Substitutions in a nanobody against CueR

The target is the HTH-type transcriptional regulator CueR from Enterobacteriaceae: MNISDVAKITGLTSKAIRFYEEKGLVTPPMRSENGYRTYTQQHLNELTLLRQARQVGFNLEESGETGESV

The starting binder is a nanobody, numbered sequentially along its chain: QVQLQESGGGLVQAGGSLRLSCKASGIISSIFYMTWYRQAPGKERELVALIFSNGITGTVDSVKGRFTISRDNVQNTVYLEMNNLKPEDTAVYYCNAWDSRLNENYWGQGTQVTVSS

Backbone model:
């Protein structure tokens, strides 16, 4: 599965998915020979949780820097 | 496999406080995140709070500023500190752990929280 497929399935934007990877909130995906992210069912489970959290206005606690929501 | 045991539920008056505990035992070395869910009668189970293996935590808007999730890595226990409780917080609270190595979710049996007006 590529990032576009995962975005469609989870209801997250590709930007949000990359942001969560950068923050360490999802397992880093493997890269294909062409450098594209390859996602598994494990990634879908992680991202689905984050999508559910975003829908209800989930907020991360990062030492007083609360300007970004997940 | 992982076993989860919730405790700390009960009956409390509105404005009161409770602390829920979720003790994890078994093979817990690859637990990626732990979460609290709740389910009120006739409603779907909903996310309340989560804590990642890297220590980042989060809560949903409806409990922000009232609920805090934390973890004791020595005791392998996750806590949900609930303050300023409201009747709409009444639910069965479930602990969940996800094991990234085994790709398995584990659930506790749930603990009842009842908030009277």
């Amino acid at each position: 599965m590529n990032i576009s497929d995962v975005a469609k399935i989870t209801g997250l934007t590709s930007k949000a998915i990359r942001f969560y990877e950068e923050k360490g909130l999802v397992t880093p995906p493997m890269r294909s020979e062409n450098g594209y992210r390859t996602y598994t069912q494990q990634h879908l489970n992680e991202l689905t949780l984050l999508r559910q959290a975003r829908q209800v206005g989930f907020n991360l606690e990062e030492s007083g820097e609360t300007g970004e929501s997940v | 496999q992982v076993q989860l045991q919730e405790s700390g539920g009960g009956l409390v008056q509105a404005g009161g406080s409770l602390r829920l505990s979720c003790k994890a035992s078994g093979i817990i070395s690859s637990i990626f995140y732990m979460t609290w869910y709740r389910q009120a009668p006739g409603k779907e189970r909903e996310l309340v709070a989560l804590i990642f293996s890297n220590g980042i935590t989060g809560t949903v808007d409806s409990v922000k500023g009232r609920f805090t999730i934390s973890r004791d890595n020595v005791q392998n226990t996750v806590y949900l500190e609930m303050n300023n409780l409201k009747p709409e917080d009444t639910a069965v609270y479930y602990c969940n752990a996800w094991d990234s190595r085994l790709n398995e979710n584990y659930w506790g049996q749930g603990t009842q929280v009842t908030v009277s007006s």

Every structure and binding change here is a computational prediction, not an observation.

Q: Does Gly58→Tyr, in the binder's CDR2, leave affinity intact?

A: No, predicted affinity drops. Gly58 only grazes target Phe58, Asn59 and Leu60, and the mutant cannot be placed with confidence. A bulky ring may crowd this target loop. The starting design remains the incumbent, our best so far.

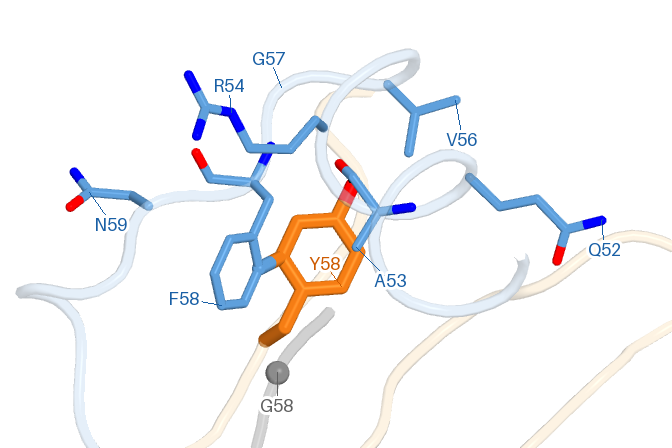
Gly58→Tyr near target Phe58 and Asn59, with the old side chain gray, the new one orange and the target blue. Throughout, dashed lines are the polar contacts of just the one model drawn; the discussion ignores those that don't recur across predictions.

Q: What verdict would you give Trp98→Ala in CDR3?

A: Neutral; predicted binding is about flat. Trp98 rests against target Gln42 and Glu46, while alanine makes no lasting contact. New contacts may compensate: binder Ser100 meets target Gln42, and binder Asn103 hydrogen-bonds to target Asn45. Trp98 stays.

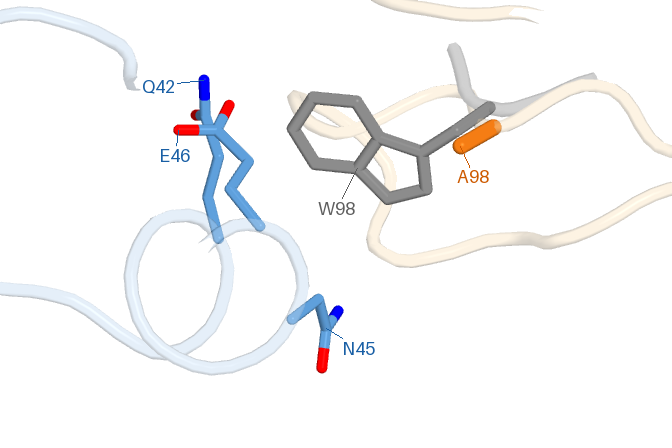
Trp98→Ala with target Gln42, Asn45 and Glu46.

Q: Is binding better after Phe52→Leu in CDR2, or not?

A: Not better; it is predicted to be much the same. Phenylalanine touches target Leu25 and Leu50, while leucine keeps only Leu25. A smaller hydrophobic group seems adequate, but the incumbent stands.

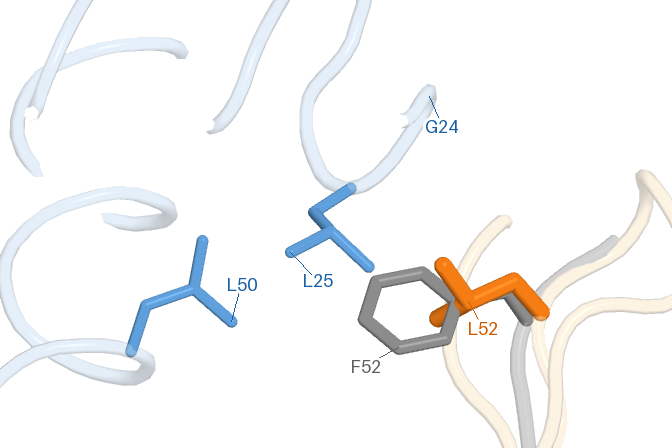
Phe52→Leu with target Leu25 and Leu50.

Q: In the model, does Ile56→Ala in CDR2 tighten or loosen the complex?

A: Neither, to any clear degree. Isoleucine lies against target Leu25 and Leu60, which alanine hardly reaches. That packing apparently matters little, or a new hydrogen bond from binder Ser100 to target Gln42 offsets it. Ile56 stays.

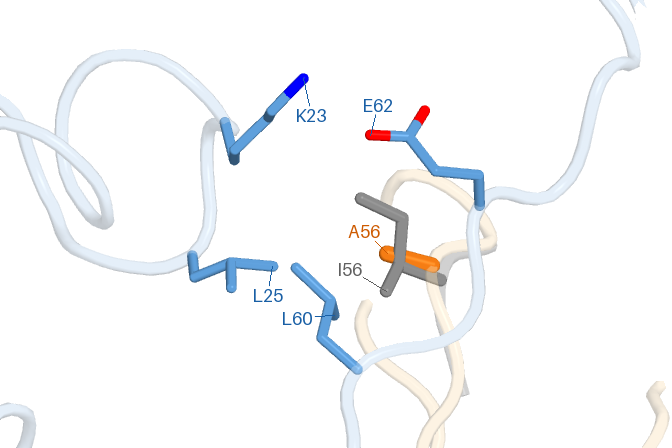
Ile56→Ala with target Leu25 and Leu60.

Q: Does affinity survive Tyr33→His in CDR1?

A: Yes, and predicted affinity actually increases. Tyrosine contacts target Glu46 and Leu49; histidine keeps just Leu49. Binder Thr59 and Asn103 gain hydrogen bonds to target Asn59 and Asn45, respectively. The smaller ring may let the surfaces settle together. This mutant becomes the incumbent.

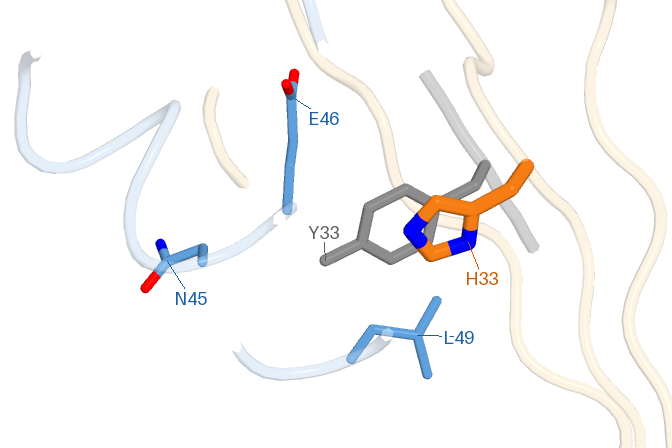
Tyr33→His with target Glu46 and Leu49.

Q: What is your verdict on Gly58→Leu/Thr59→Arg in CDR2?

A: Unfavourable; predicted binding goes down. Binder Thr59 pairs backbone to backbone with target Asn59, while Gly58 skims target Phe58. The mutant has no reliable placement. Added bulk may disturb this close approach, though neither substitution can be singled out. Both are dropped.

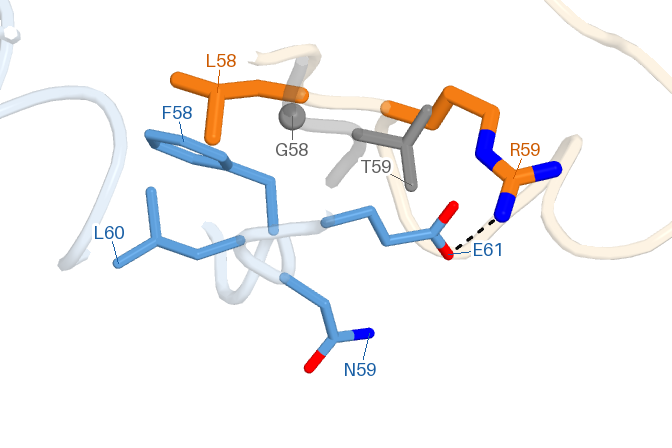
Gly58→Leu/Thr59→Arg with target Phe58, Asn59 and Leu60.

Q: Does Leu50→Tyr/Gly55→Ile in CDR2 make binding better?

A: No, it is predicted to be far worse. Binder Leu50 nestles against target Leu49 and Phe58, and Gly55 brushes target Glu61 and Ser63. The model finds no convincing complex. Tyrosine may overfill a hydrophobic contact, or isoleucine may strain the loop. The incumbent holds.

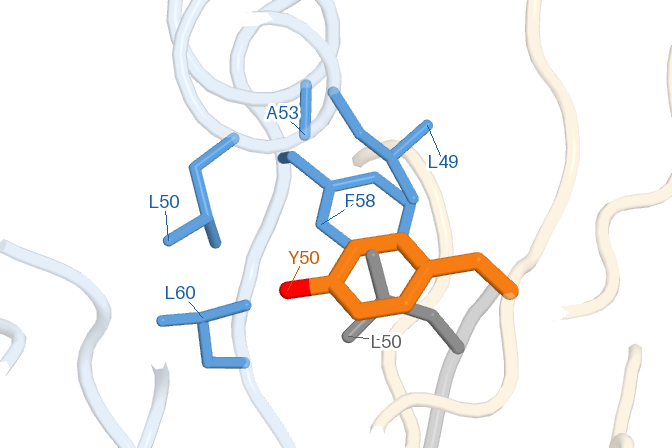
Leu50→Tyr with target Leu49, Ala53 and Phe58.

Q: Is the modelled complex tighter or looser with Gly55→Lys/Gly58→Leu?

A: Looser. Both glycines make only glancing contact. Lys55 finds no steady partner, while Leu58 packs against target Ala53 and Phe58. However, binder Leu50 loses target Phe58, and binder Asn54 and Ile56 lose target Lys23. Leucine can evidently fit, but perhaps at its neighbours' expense. Neither substitution is kept.

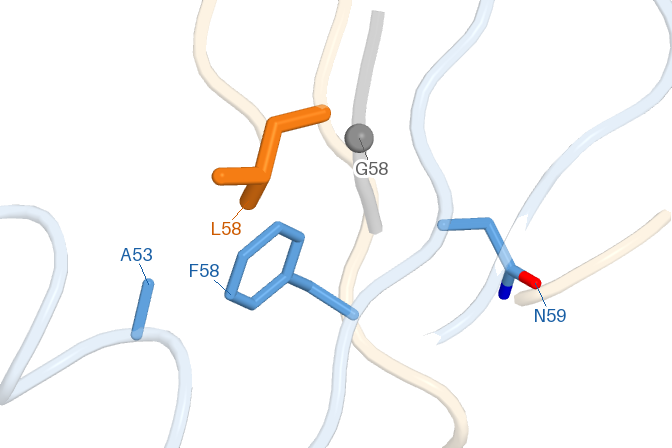
Gly58→Leu with target Ala53, Phe58 and Asn59.

Q: Does Thr35→Met/Ser100→Leu, in CDR1 and CDR3, preserve affinity?

A: No, predicted affinity falls. Thr35 just reaches target Leu49, and Ser100 sits at the fringe of target Gln42 and Glu46. The mutant's position is uncertain, so contacts cannot explain the loss. The incumbent stays.

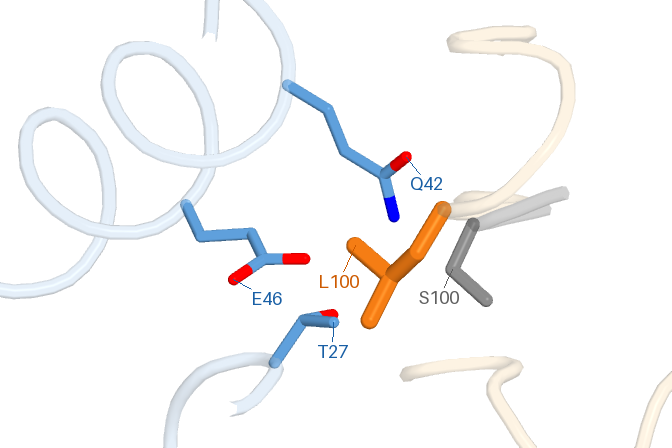
Ser100→Leu with target Thr27, Gln42 and Glu46.

Q: How would you judge Thr57→Leu/Ser100→Pro, in CDR2 and CDR3?

A: Very unfavourable; predicted binding falls sharply. Binder Thr57 shares a backbone hydrogen bond with target Glu61, whereas Ser100 makes little contact. No dependable structure emerges, and this pair alone cannot tell us which substitution costs more. It is set aside.

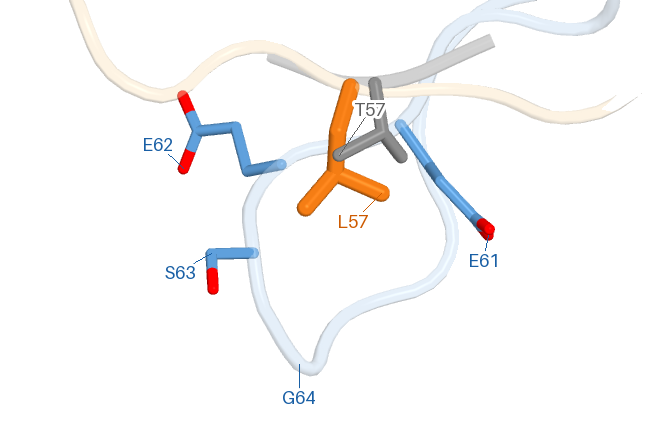
Thr57→Leu with target Glu61, Glu62 and Ser63.

Q: Is binding improved by Phe52→Ile/Gly58→Ala, or not?

A: Not; the prediction is much worse. Phe52 covers target Leu25, Gly58 grazes target Phe58 and Asn59, and the mutant fails to dock convincingly. Leucine was tolerated at 52, so isoleucine's branching near the backbone, or the loss of glycine, may be responsible. The incumbent remains.

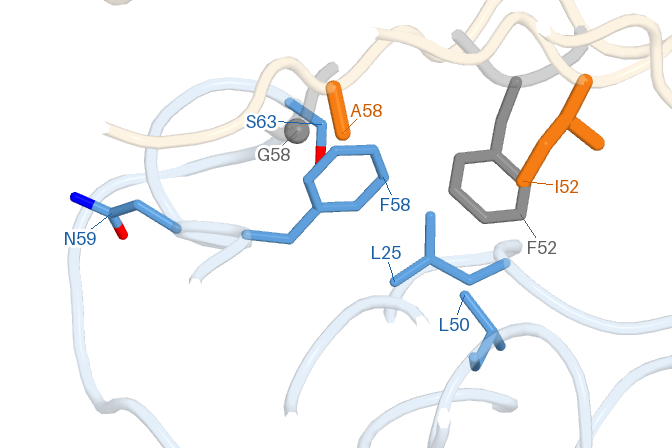
Phe52→Ile/Gly58→Ala with target Leu25 and Phe58.

Q: Does Asn54→Ser/Gly58→Tyr in CDR2 tighten or loosen the modelled complex?

A: It loosens it greatly, leaving no trustworthy pose. Binder Asn54 hydrogen-bonds to the backbone of target Lys23 and Gly24, which the shorter serine may not reach. Tyr58 was already unfavourable alone, so serine's share is unclear. Both are discarded.

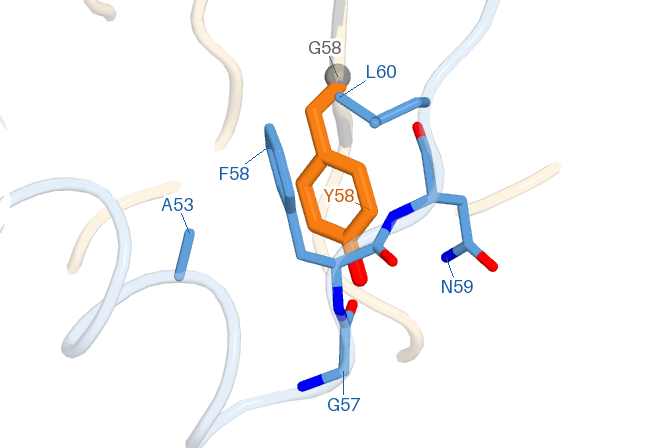
Gly58→Tyr laid onto the incumbent's pose, with target Phe58, Asn59 and Leu60.

Q: Does Ser100→Pro alone leave affinity intact?

A: Yes, and predicted affinity even rises. Serine scarcely meets target Gln42 and Glu46; proline packs against target Thr27 and Gln42. Binder Phe32 also gains target Thr27, and binder Trp98 adds contact with target Asn45 and a hydrogen bond to target Glu46. Proline may stiffen CDR3 in a useful shape, which casts suspicion on Leu57 in the earlier pair. This is the new incumbent.

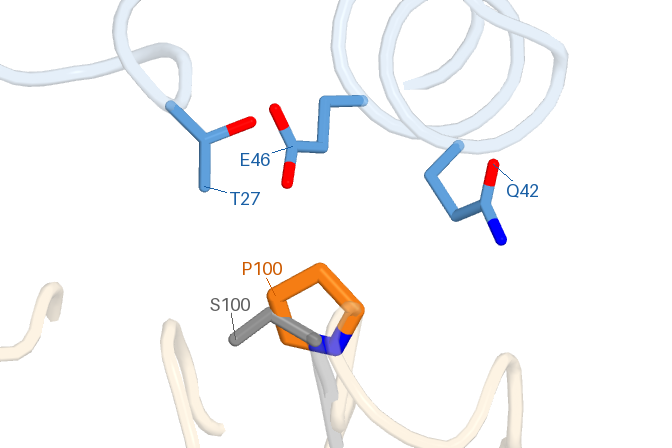
Ser100→Pro with target Thr27, Gln42 and Glu46.

Q: What verdict does Phe52→Tyr/Thr57→Asp deserve?

A: Favourable; predicted binding goes up. Tyr52 keeps phenylalanine's contact with target Leu25. Asp57 gives up threonine's backbone bond to target Glu61 and only brushes target Phe58. The binder shifts: its Thr59 loses backbone pairing with target Asn59, while its Lys64 gains a hydrogen bond to the backbone of target Gly57. These contacts do not readily explain the gain, and neither substitution earns sole credit. Both enter the incumbent.

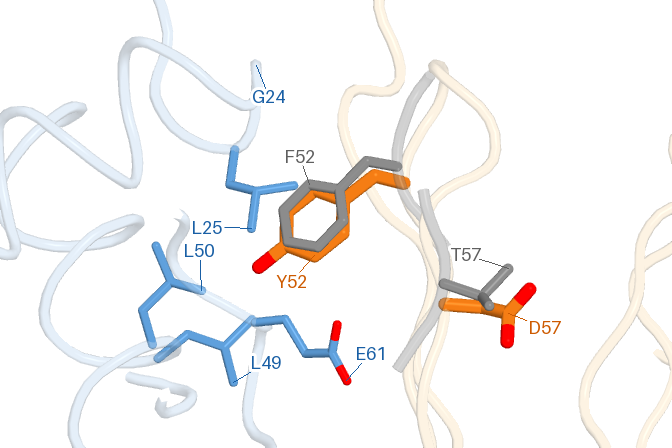
Phe52→Tyr/Thr57→Asp with target Leu25 and Glu61.

Q: Is binding better after Asn54→Arg, or not?

A: Not. It is predicted to be far worse. Asparagine's compact amide bonds to the backbone of target Lys23 and Gly24; with arginine, the model cannot settle on a placement. A long, positive side chain probably cannot reproduce that geometry. Asn54 stays.

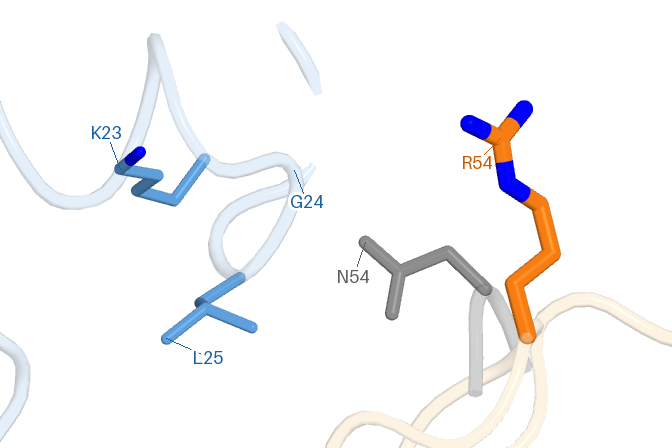
Asn54→Arg laid onto the incumbent's pose, with target Lys23, Gly24 and Leu25.

Q: In the model, does His33→Tyr tighten or loosen the complex?

A: It loosens it greatly. Tyrosine adds target Glu46 to histidine's contact with target Leu49, but the binder shifts and its Lys64 loses the bond to target Gly57. The larger ring apparently seats the binder less well despite touching more. His33 stays.

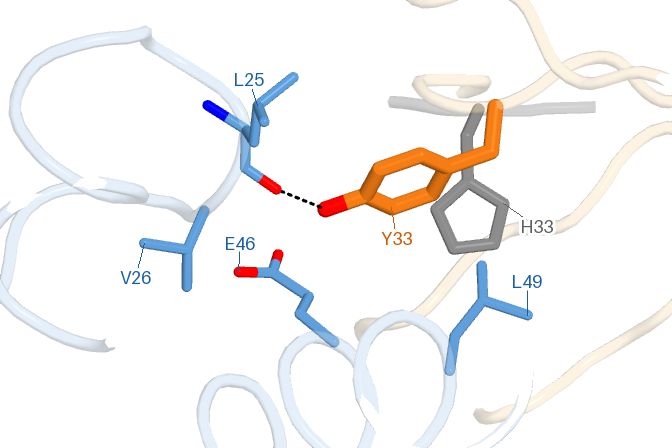
His33→Tyr with target Glu46 and Leu49.

The best design overall carries Tyr33→His/Phe52→Tyr/Thr57→Asp/Ser100→Pro. It is predicted to bind far better than the start, with moderate confidence in its interface.

Its sequence is: QVQLQESGGGLVQAGGSLRLSCKASGIISSIFHMTWYRQAPGKERELVALIYSNGIDGTVDSVKGRFTISRDNVQNTVYLEMNNLKPEDTAVYYCNAWDPRLNENYWGQGTQVTVSS

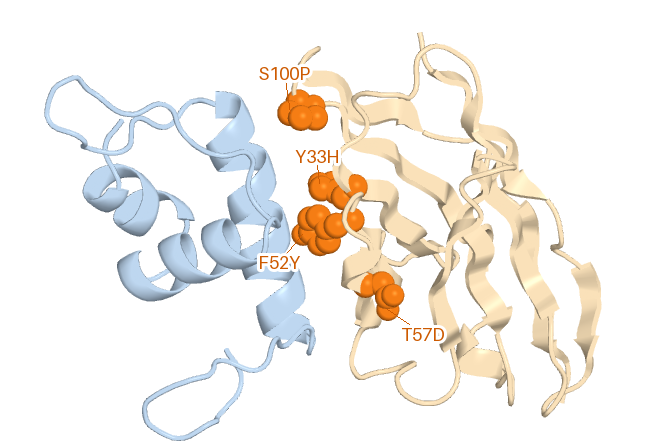
The final complex, with the target pale blue, the binder pale orange and the substituted side chains as orange spheres.

So what does CueR want from a binder? The predictions favor hydrophobic cover for target Leu25, Leu49, Ala53, Val56 and Phe58, supplied by binder Phe32, Tyr52 and Leu50 and framework Leu47 and Val60. Beside target Leu49, they prefer histidine to tyrosine at binder position 33.

They also favor polar partners for the target's backbone: binder Asn54 for Lys23 and Gly24, binder Asp61 for Val56, and binder Lys64 for Gly57, though only the first was varied. In CDR3, proline suits position 100, beside target Thr27. Binder Trp98 and Ile56 make contacts, but each could be trimmed in the starting design at little predicted cost.

The predictions discourage arginine at binder position 54 and any replacement for binder Gly58, since every mutant that lost it fared worse. Bulk at binder positions 50 and 55 and leucine at 57 are suspect too, although these were tested only in pairs.